Our target was a fungal kinesin light chain, from Dikarya, possibly a single domain of the full protein. Its site was a largely helical surface with an adjoining loop, where hydrophobic side chains lay among charged ones.

The target sequence was: MANLAATYCNQERWNEAEGLQIAVMEARKRLLGEEHPDTLGSMGNLALTYKNQGRWKEAEGLEMAVMKARKRLLGEEHPDTLKA

The starting binder, a nanobody of 125 residues, was: EVQLVESGGGLVQPGGSLRLSCAASGFDLILHAMAWFRQAPGKEREGVSGITALSGNTYYADSVKGRFTISSDNAKNTVYLQMNSLRPEDTAVYYCARGKSIRPLSLKEEDFDYWGKGTLVTVSS

The predicted pose of the binder on its target:
């Protein structure tokens, strides 16, 4: 599904890509968690689709969520966040 | 670590207004549909209103349309229910619920995976 969604974006079929990208993001969110890099990648792809559809507020919402998650993973404001 | 904390319930006269808040933590509001449910004494819990924070789309039960307004403040990770023109039949414990999906499908309890403890709204003369 992720590769098919990318193909639809390359063909500029943004509405069809949105449906597939939501499905991929939902699956990754459930299986890997909201902050997993693959989930964040899916959110970025969906944000790009929203930008190409002119849905700037929705794109911004996803980009802010990605930025917030990456900030937590890097531990820049949470010094007790240690990763193995 | 997911928490939903409702507030704003209380005693109000018929025709009055209340604003409920649901402060969410442990997840990003924009990645889930959110809803308010209510349960009156002796009745089944029923869906009241829902919102997708990402798109801003809203849904209302017929019994509250035109009187209640659901909204979200995504920066504060908080959902609100503005309740106007309250009636005695609106008396219930109101629950905030987190949807399993970013898209709202319906106000069915099975579509929601986390619930607040509820806030009591009493409408009485």
């Amino acid at each position: 599904m992720a590769n098919l969604a990318a193909t639809y974006c390359n063909q500029e079929r943004w509405n069809e890509a949105e449906g597939l990208q939501i499905a991929v993001m939902e699956a990754r969110k459930r299986l890997l968690g909201e902050e997993h890099p693959d989930t964040l990648g899916s959110m970025g792809n969906l944000a790009l689709t929203y930008k190409n559809q002119g849905r700037w507020k929705e794109a911004e919402g996803l980009e802010m969520a990605v930025m917030k998650a990456r900030k937590r993973l890097l531990g820049e404001e949470h010094p007790d966040t240690l990763k193995a | 670590e997911v928490q939903l904390v409702e507030s704003g319930g209380g005693l109000v006269q018929p025709g009055g207004s209340l604003r409920l808040s649901c402060a969410a933590s442990g997840f990003d509001l924009i990645l889930h549909a959110m809803a308010w449910f209510r349960q009156a004494p002796g009745k089944e819990r029923e869906g009241v209103s829902g919102i997708t924070a990402l798109s801003g789309n809203t849904y209302y039960a017929d019994s509250v349309k035109g009187r209640f307004t659901i909204s979200s403040d995504n920066a504060k990770n908080t959902v609100y229910l503005q309740m106007n023109s309250l009636r005695p039949e609106d008396t219930a414990v109101y629950y905030c619920a987190r949807g399993k999906s970013i898209r709202p499908l319906s106000l069915k309890e099975e579509d929601f995976d986390y619930w607040g403890k509820g806030t009591l709204v009493t409408v009485s003369s």

Residues were numbered sequentially along each chain, without an antibody numbering scheme. Nothing here was measured: the structures were predicted, and every statement about binding was inferred from them.

At the start, the nanobody's CDR1 reached target Lys29, Glu34, Met43, Gly61 and Lys68. CDR2 lay against target Tyr50, Glu58 and Leu62, and CDR3 against target Ile22, Met25 and Glu26. Each variant was built on the best design so far, which I'll call the reference, and compared with it.

Ile30Val, placed in CDR1 of the starting design, shifted predicted binding favorably. The isoleucine had rested against target Gly61, whereas valine, one carbon smaller, only grazed target Gly61 and Ala65. Glycine has no side chain, so a residue facing it meets the helix backbone, and a smaller one may have let the loop settle more comfortably. This variant became the reference.

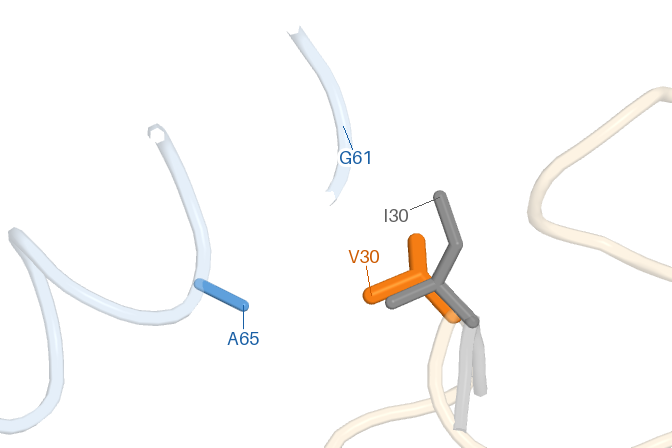
Ile30Val near target Gly61 and Ala65, with the old side chain in gray, the new one in orange and target residues in blue. Throughout, dashed lines are the polar contacts of just the one model drawn; only those that persist from model to model count as bonds in the text.

When Ile102His was modeled in CDR3, the complex was destabilized. Isoleucine had leaned on target Met25 and made a backbone hydrogen bond to target Glu26. Histidine kept both, added contact with target Ile22 and Glu26, and formed another hydrogen bond to that glutamate, while binder Arg98 gained a salt bridge to target Glu34. Those gains did not explain the result, though partly burying a polar ring may have carried a cost. Isoleucine stayed.

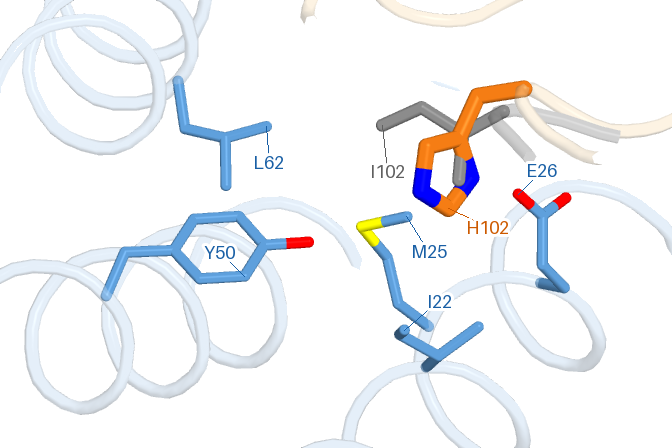
Ile102His with target Ile22, Met25, Glu26, Tyr50 and Leu62.

For Val30Leu, the prediction was reduced binding. Leucine restored the firmer contact with target Gly61 that valine had given up. Both larger side chains had now pressed on that glycine and fared worse than valine, which suggested that room was limited there. The reference kept valine.

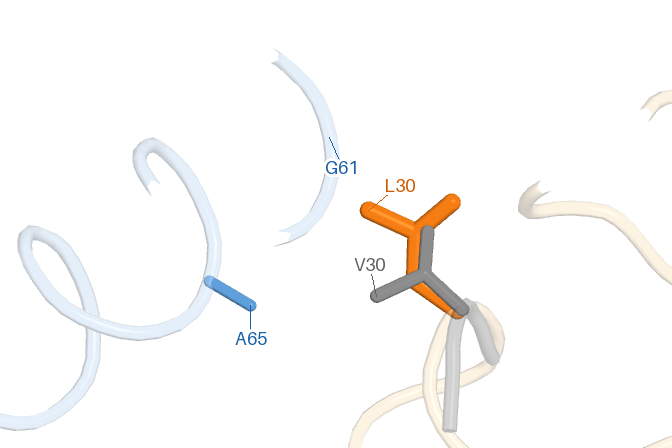
Val30Leu beside target Gly61 and Ala65.

With Ile102Val in place, the binder was predicted to underperform the reference. Valine held the backbone hydrogen bond to target Glu26 and lay against that residue, but no longer reached target Met25. Elsewhere, binder Leu31 picked up that methionine, and binder Val30 took over contact with target Gly61 from binder Leu54. The shorter side chain probably left a hydrophobic patch underfilled, and it was not adopted.

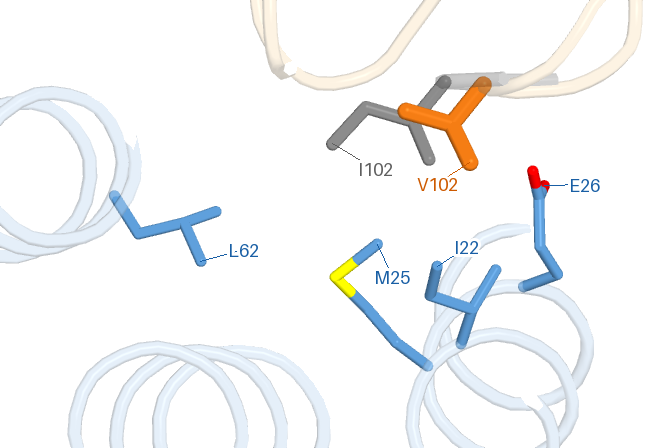
Ile102Val with target Ile22, Met25, Glu26 and Leu62.

Predicted binding by the Ile102Arg variant trailed far behind that of the reference. No reliable docking arrangement emerged, so there were no new contacts to inspect. Arginine might have paired with target Glu26, but it also put a long, charged group where isoleucine had covered target Met25, a plausible mismatch. The reference stood.

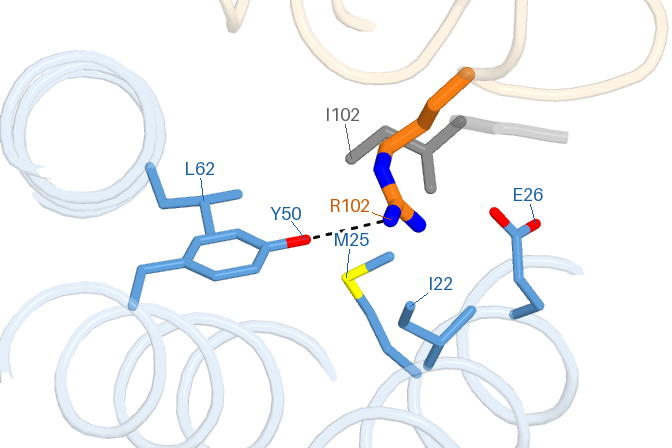
Ile102Arg with target Ile22, Met25, Glu26, Tyr50 and Leu62.

Leu31Asn, introduced into CDR1, shifted predicted binding sharply for the worse. Leucine had nestled among target Lys29, Glu34 and Met43, with its backbone hydrogen-bonded to the lysine. With asparagine, the binder could not be placed with confidence. The two side chains are similar in size, so the likely problem was a polar amide facing methionine and the hydrocarbon stems of the charged residues. Leucine was retained.

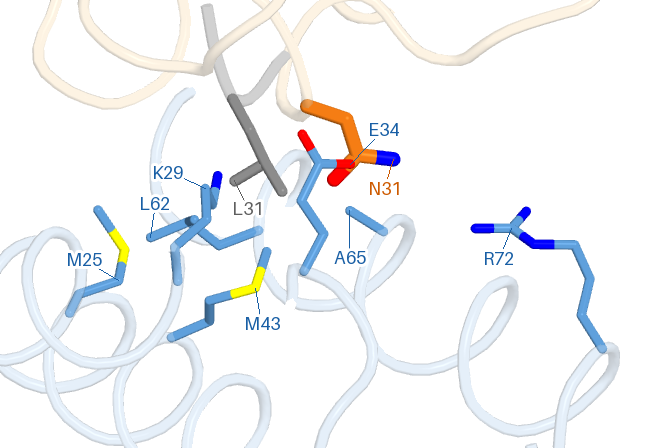
Leu31Asn among target residues including Met25, Lys29, Glu34 and Met43.

When Arg103Pro was modeled in CDR3, the complex was greatly destabilized. The arginine had lain against target Ile22, and the variant had no dependable bound position. Proline removed the long side chain and also restricted the backbone, directly between binder Ile102 and Pro104. It may have distorted that stretch of the loop, and it was not kept.

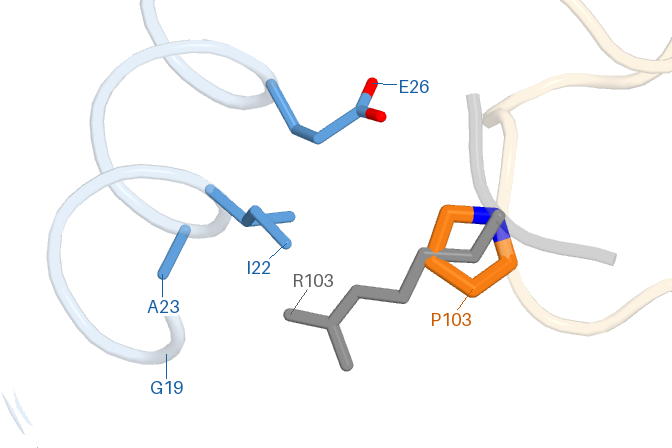
Arg103Pro, laid onto the earlier design's pose, with target Gly19, Ile22, Ala23 and Glu26.

For Phe27Ser in CDR1 together with Arg98Lys in CDR3, the prediction was essentially unchanged binding. Both original residues had only brushed target Glu34. Serine now formed a hydrogen bond to it, while lysine made no lasting contact with the target. The effects may have canceled, or both may have been small; the pair could not tell us which. Neither was carried forward.

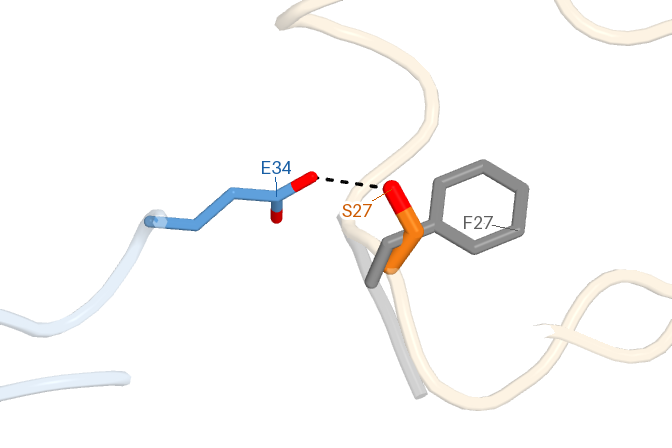
Phe27Ser next to target Glu34.

With Asp28Thr in CDR1 and Ala53Val in CDR2, the binder was predicted to outbind the reference. Aspartate had made a backbone hydrogen bond to target Glu34; threonine kept it and added a side-chain bond. Position 53 had no consistent target contact before or after. Meanwhile, binder Leu31 gained target Met25, the backbone of binder Lys100 bonded to target Lys29, and binder Arg103 left target Ile22.

A hydroxyl should suit a neighboring glutamate better than another negative charge does, but the credit belonged to the pair. Both substitutions entered the reference.

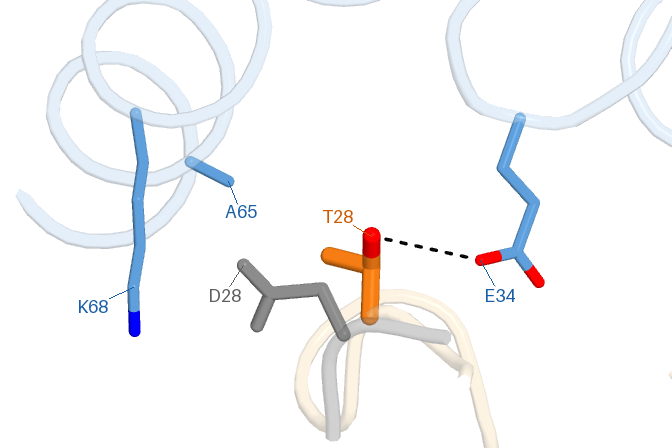
Asp28Thr with target Glu34, Ala65 and Lys68.

Predicted binding by the Pro104Leu variant surpassed that of the reference. Neither residue made a persistent contact with the target, so contacts did not account for the gain. Replacing proline may have freed CDR3 to position binder Ile102 and Arg103 better. This variant became the new reference.

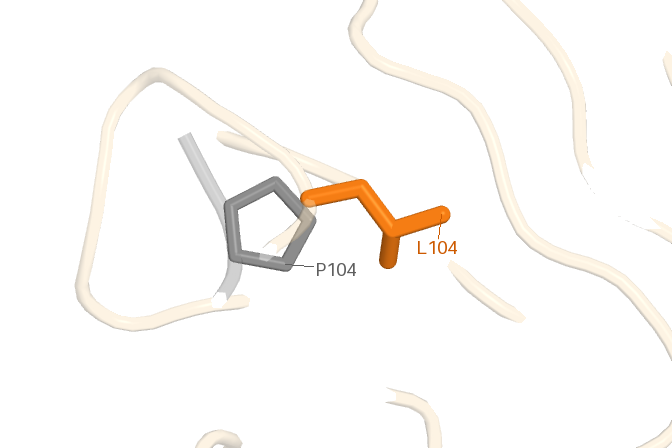
Pro104Leu, with no target residue close enough to be drawn.

Thr28Arg, placed in that reference, moved predicted binding in a strongly unfavorable direction. Threonine's backbone and side-chain hydrogen bonds to target Glu34 both disappeared. Arginine formed a salt bridge with target Glu35 instead, but also came close to the positive charge of target Arg72. The new ion pair apparently could not repay the lost bonds and the likely repulsion, so threonine stayed.

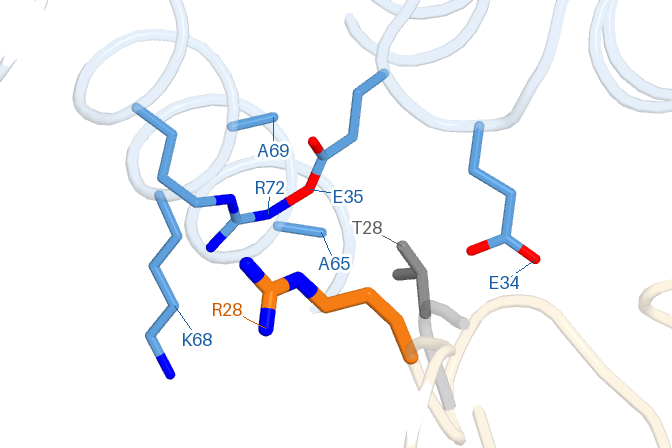
Thr28Arg with target residues including Glu34, Glu35, Lys68 and Arg72.

When Arg103Ile was modeled, the complex was destabilized. By this stage the arginine formed a salt bridge with target Glu18, despite sitting near the like-charged target Arg55. Isoleucine traded this for hydrophobic contact with target Ile22, and binder Leu54 lost touch with target Gly61. The salt bridge seemed worth more than its replacement, and arginine was retained.

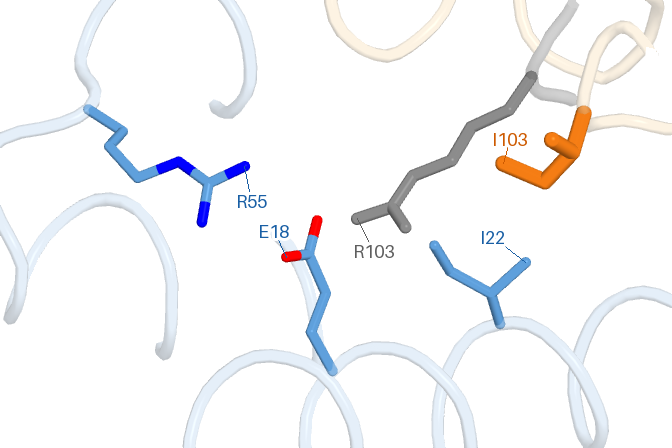
Arg103Ile with target Glu18, Ile22 and Arg55.

For Leu54Phe in CDR2, the prediction was weaker binding. Leucine had fitted against target Tyr50, Glu58, Gly61 and Leu62. Phenylalanine kept only the tyrosine and turned to target Ile22, Met25 and Leu46. Binder Ser55 exchanged its contact with target Glu58 for a backbone bond to target Arg55, and binder Ile102 lost its backbone bond to target Glu26. Binder Thr28 and Asn74 gained contact with target Glu34 and Gly61, respectively. Such widespread change suggested that the ring had nudged the whole binder out of place. Leucine stayed.

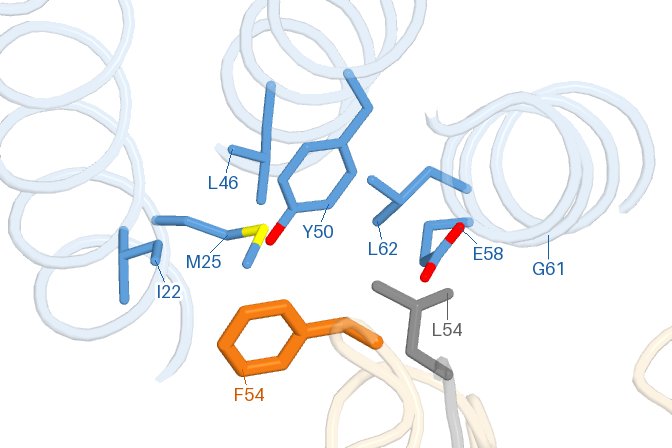
Leu54Phe with target residues including Ile22, Met25, Leu46, Tyr50 and Leu62.

With Leu31Trp in place, the binder was expected to fall far short of the reference. Leucine had been enclosed by target Met25, Lys29, Glu34 and Met43, while the tryptophan variant yielded no trustworthy model of the complex. Hydrophobic character alone was evidently insufficient, and the indole was probably too large for the space. The reference was unchanged.

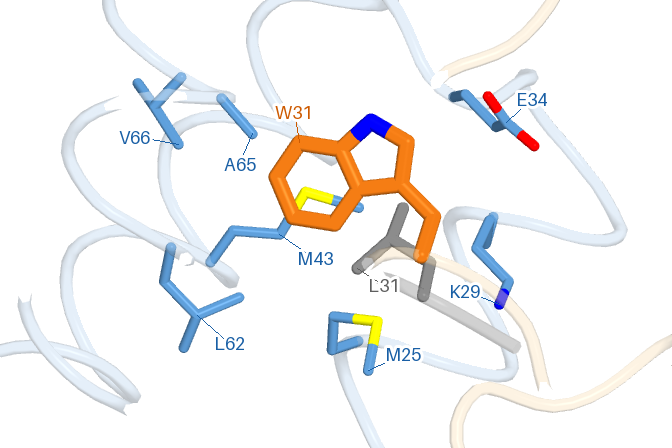
Leu31Trp among target residues including Met25, Lys29, Glu34 and Met43.

Predicted binding by the Leu31Asp variant lagged far behind that of the reference. Here too the bound arrangement was uncertain. Although target Lys29 offered a positive charge, aspartate would have put a carboxylate beside the target's methionines and Glu34. As with asparagine, a polar group seemed poorly suited to leucine's place, and it was set aside.

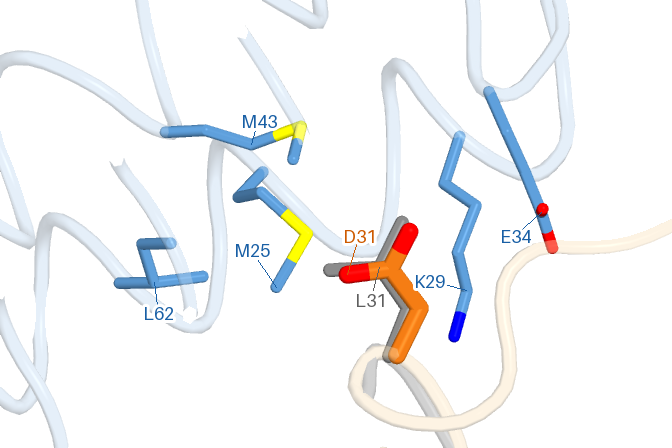
Leu31Asp, laid onto the earlier design's pose, with target Met25, Lys29, Glu34, Met43 and Leu62.

Thr28Asp and Ile102Phe, placed together in the reference, shifted predicted binding very unfavorably. Aspartate gave up threonine's hydrogen bonds to target Glu34, touching target Ala65 and forming a salt bridge with target Lys68 instead. Phenylalanine preserved isoleucine's contacts with target Met25 and Glu26 and added target Ile22. Binder Leu31 no longer lay against target Lys29, and binder Lys100 lost its backbone bond to it. Loosening around the lysine and Glu34 was a plausible cause, but neither substitution could be blamed alone. Both were dropped.

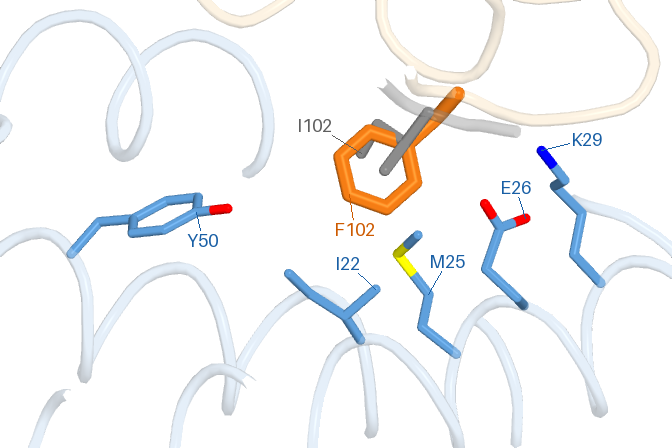
Ile102Phe with target Ile22, Met25, Glu26, Lys29 and Tyr50.

When Leu31Val was modeled, the complex was destabilized. Valine kept the backbone hydrogen bond to target Lys29 and the contacts with target Lys29 and Met43, but lost target Met25 and Glu34. It cost less than asparagine, aspartate or tryptophan, consistent with suitable chemistry but too short a reach. Leucine remained.

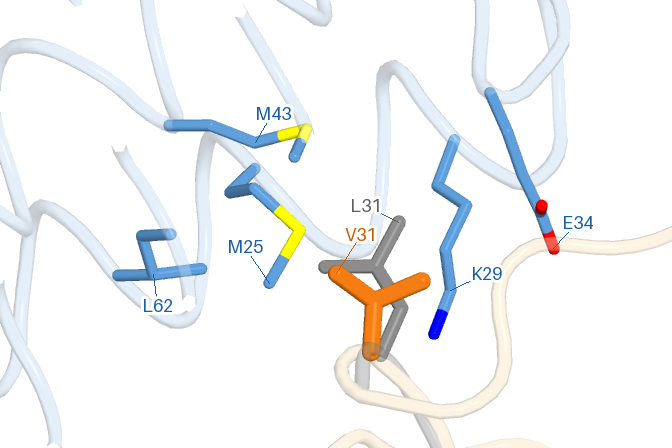
Leu31Val with target Met25, Lys29, Glu34, Met43 and Leu62.

The best design overall therefore carried Asp28Thr, Ile30Val, Ala53Val and Pro104Leu. It was predicted to bind far better than the starting nanobody, with moderate confidence in the modeled interface.

Its sequence was: EVQLVESGGGLVQPGGSLRLSCAASGFTLVLHAMAWFRQAPGKEREGVSGITVLSGNTYYADSVKGRFTISSDNAKNTVYLQMNSLRPEDTAVYYCARGKSIRLLSLKEEDFDYWGKGTLVTVSS

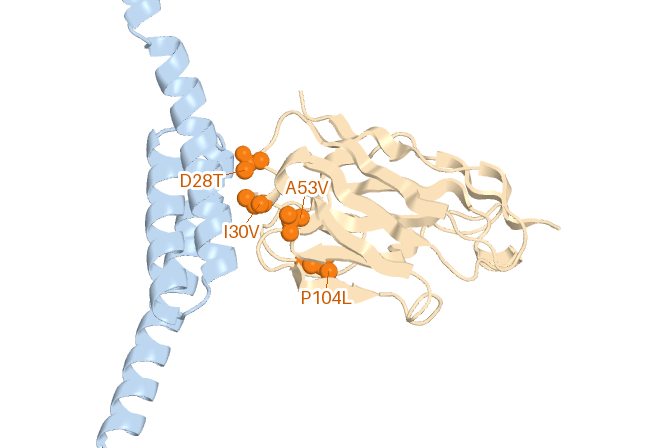
The final complex, with the target in pale blue, the binder in pale orange and side chains that differ from the start as orange spheres.

So what did this target want from a binder? The predictions favored a medium-sized aliphatic side chain in each CDR: Leu31 among target Met25, Lys29 and Met43, Leu54 against target Tyr50 and Leu62, and Ile102 over target Met25 and Glu26. Around these, they favored designs in which binder Thr28 and His32 hydrogen-bonded to target Glu34, the backbone at binder positions 31, 100 and 102 engaged target Lys29 and Glu26, and binder Arg103 paired with target Glu18. At the margins, they preferred a small valine at binder position 30 and leucine over proline at 104.

They disfavored polar, charged or shortened side chains at binder positions 31 and 102, aromatic bulk at 31 and 54, arginine at 28, and proline or isoleucine at 103. Above all, the predictions favored a close fit that preserved the surrounding hydrogen bonds, and an added contact was no guarantee of a better design.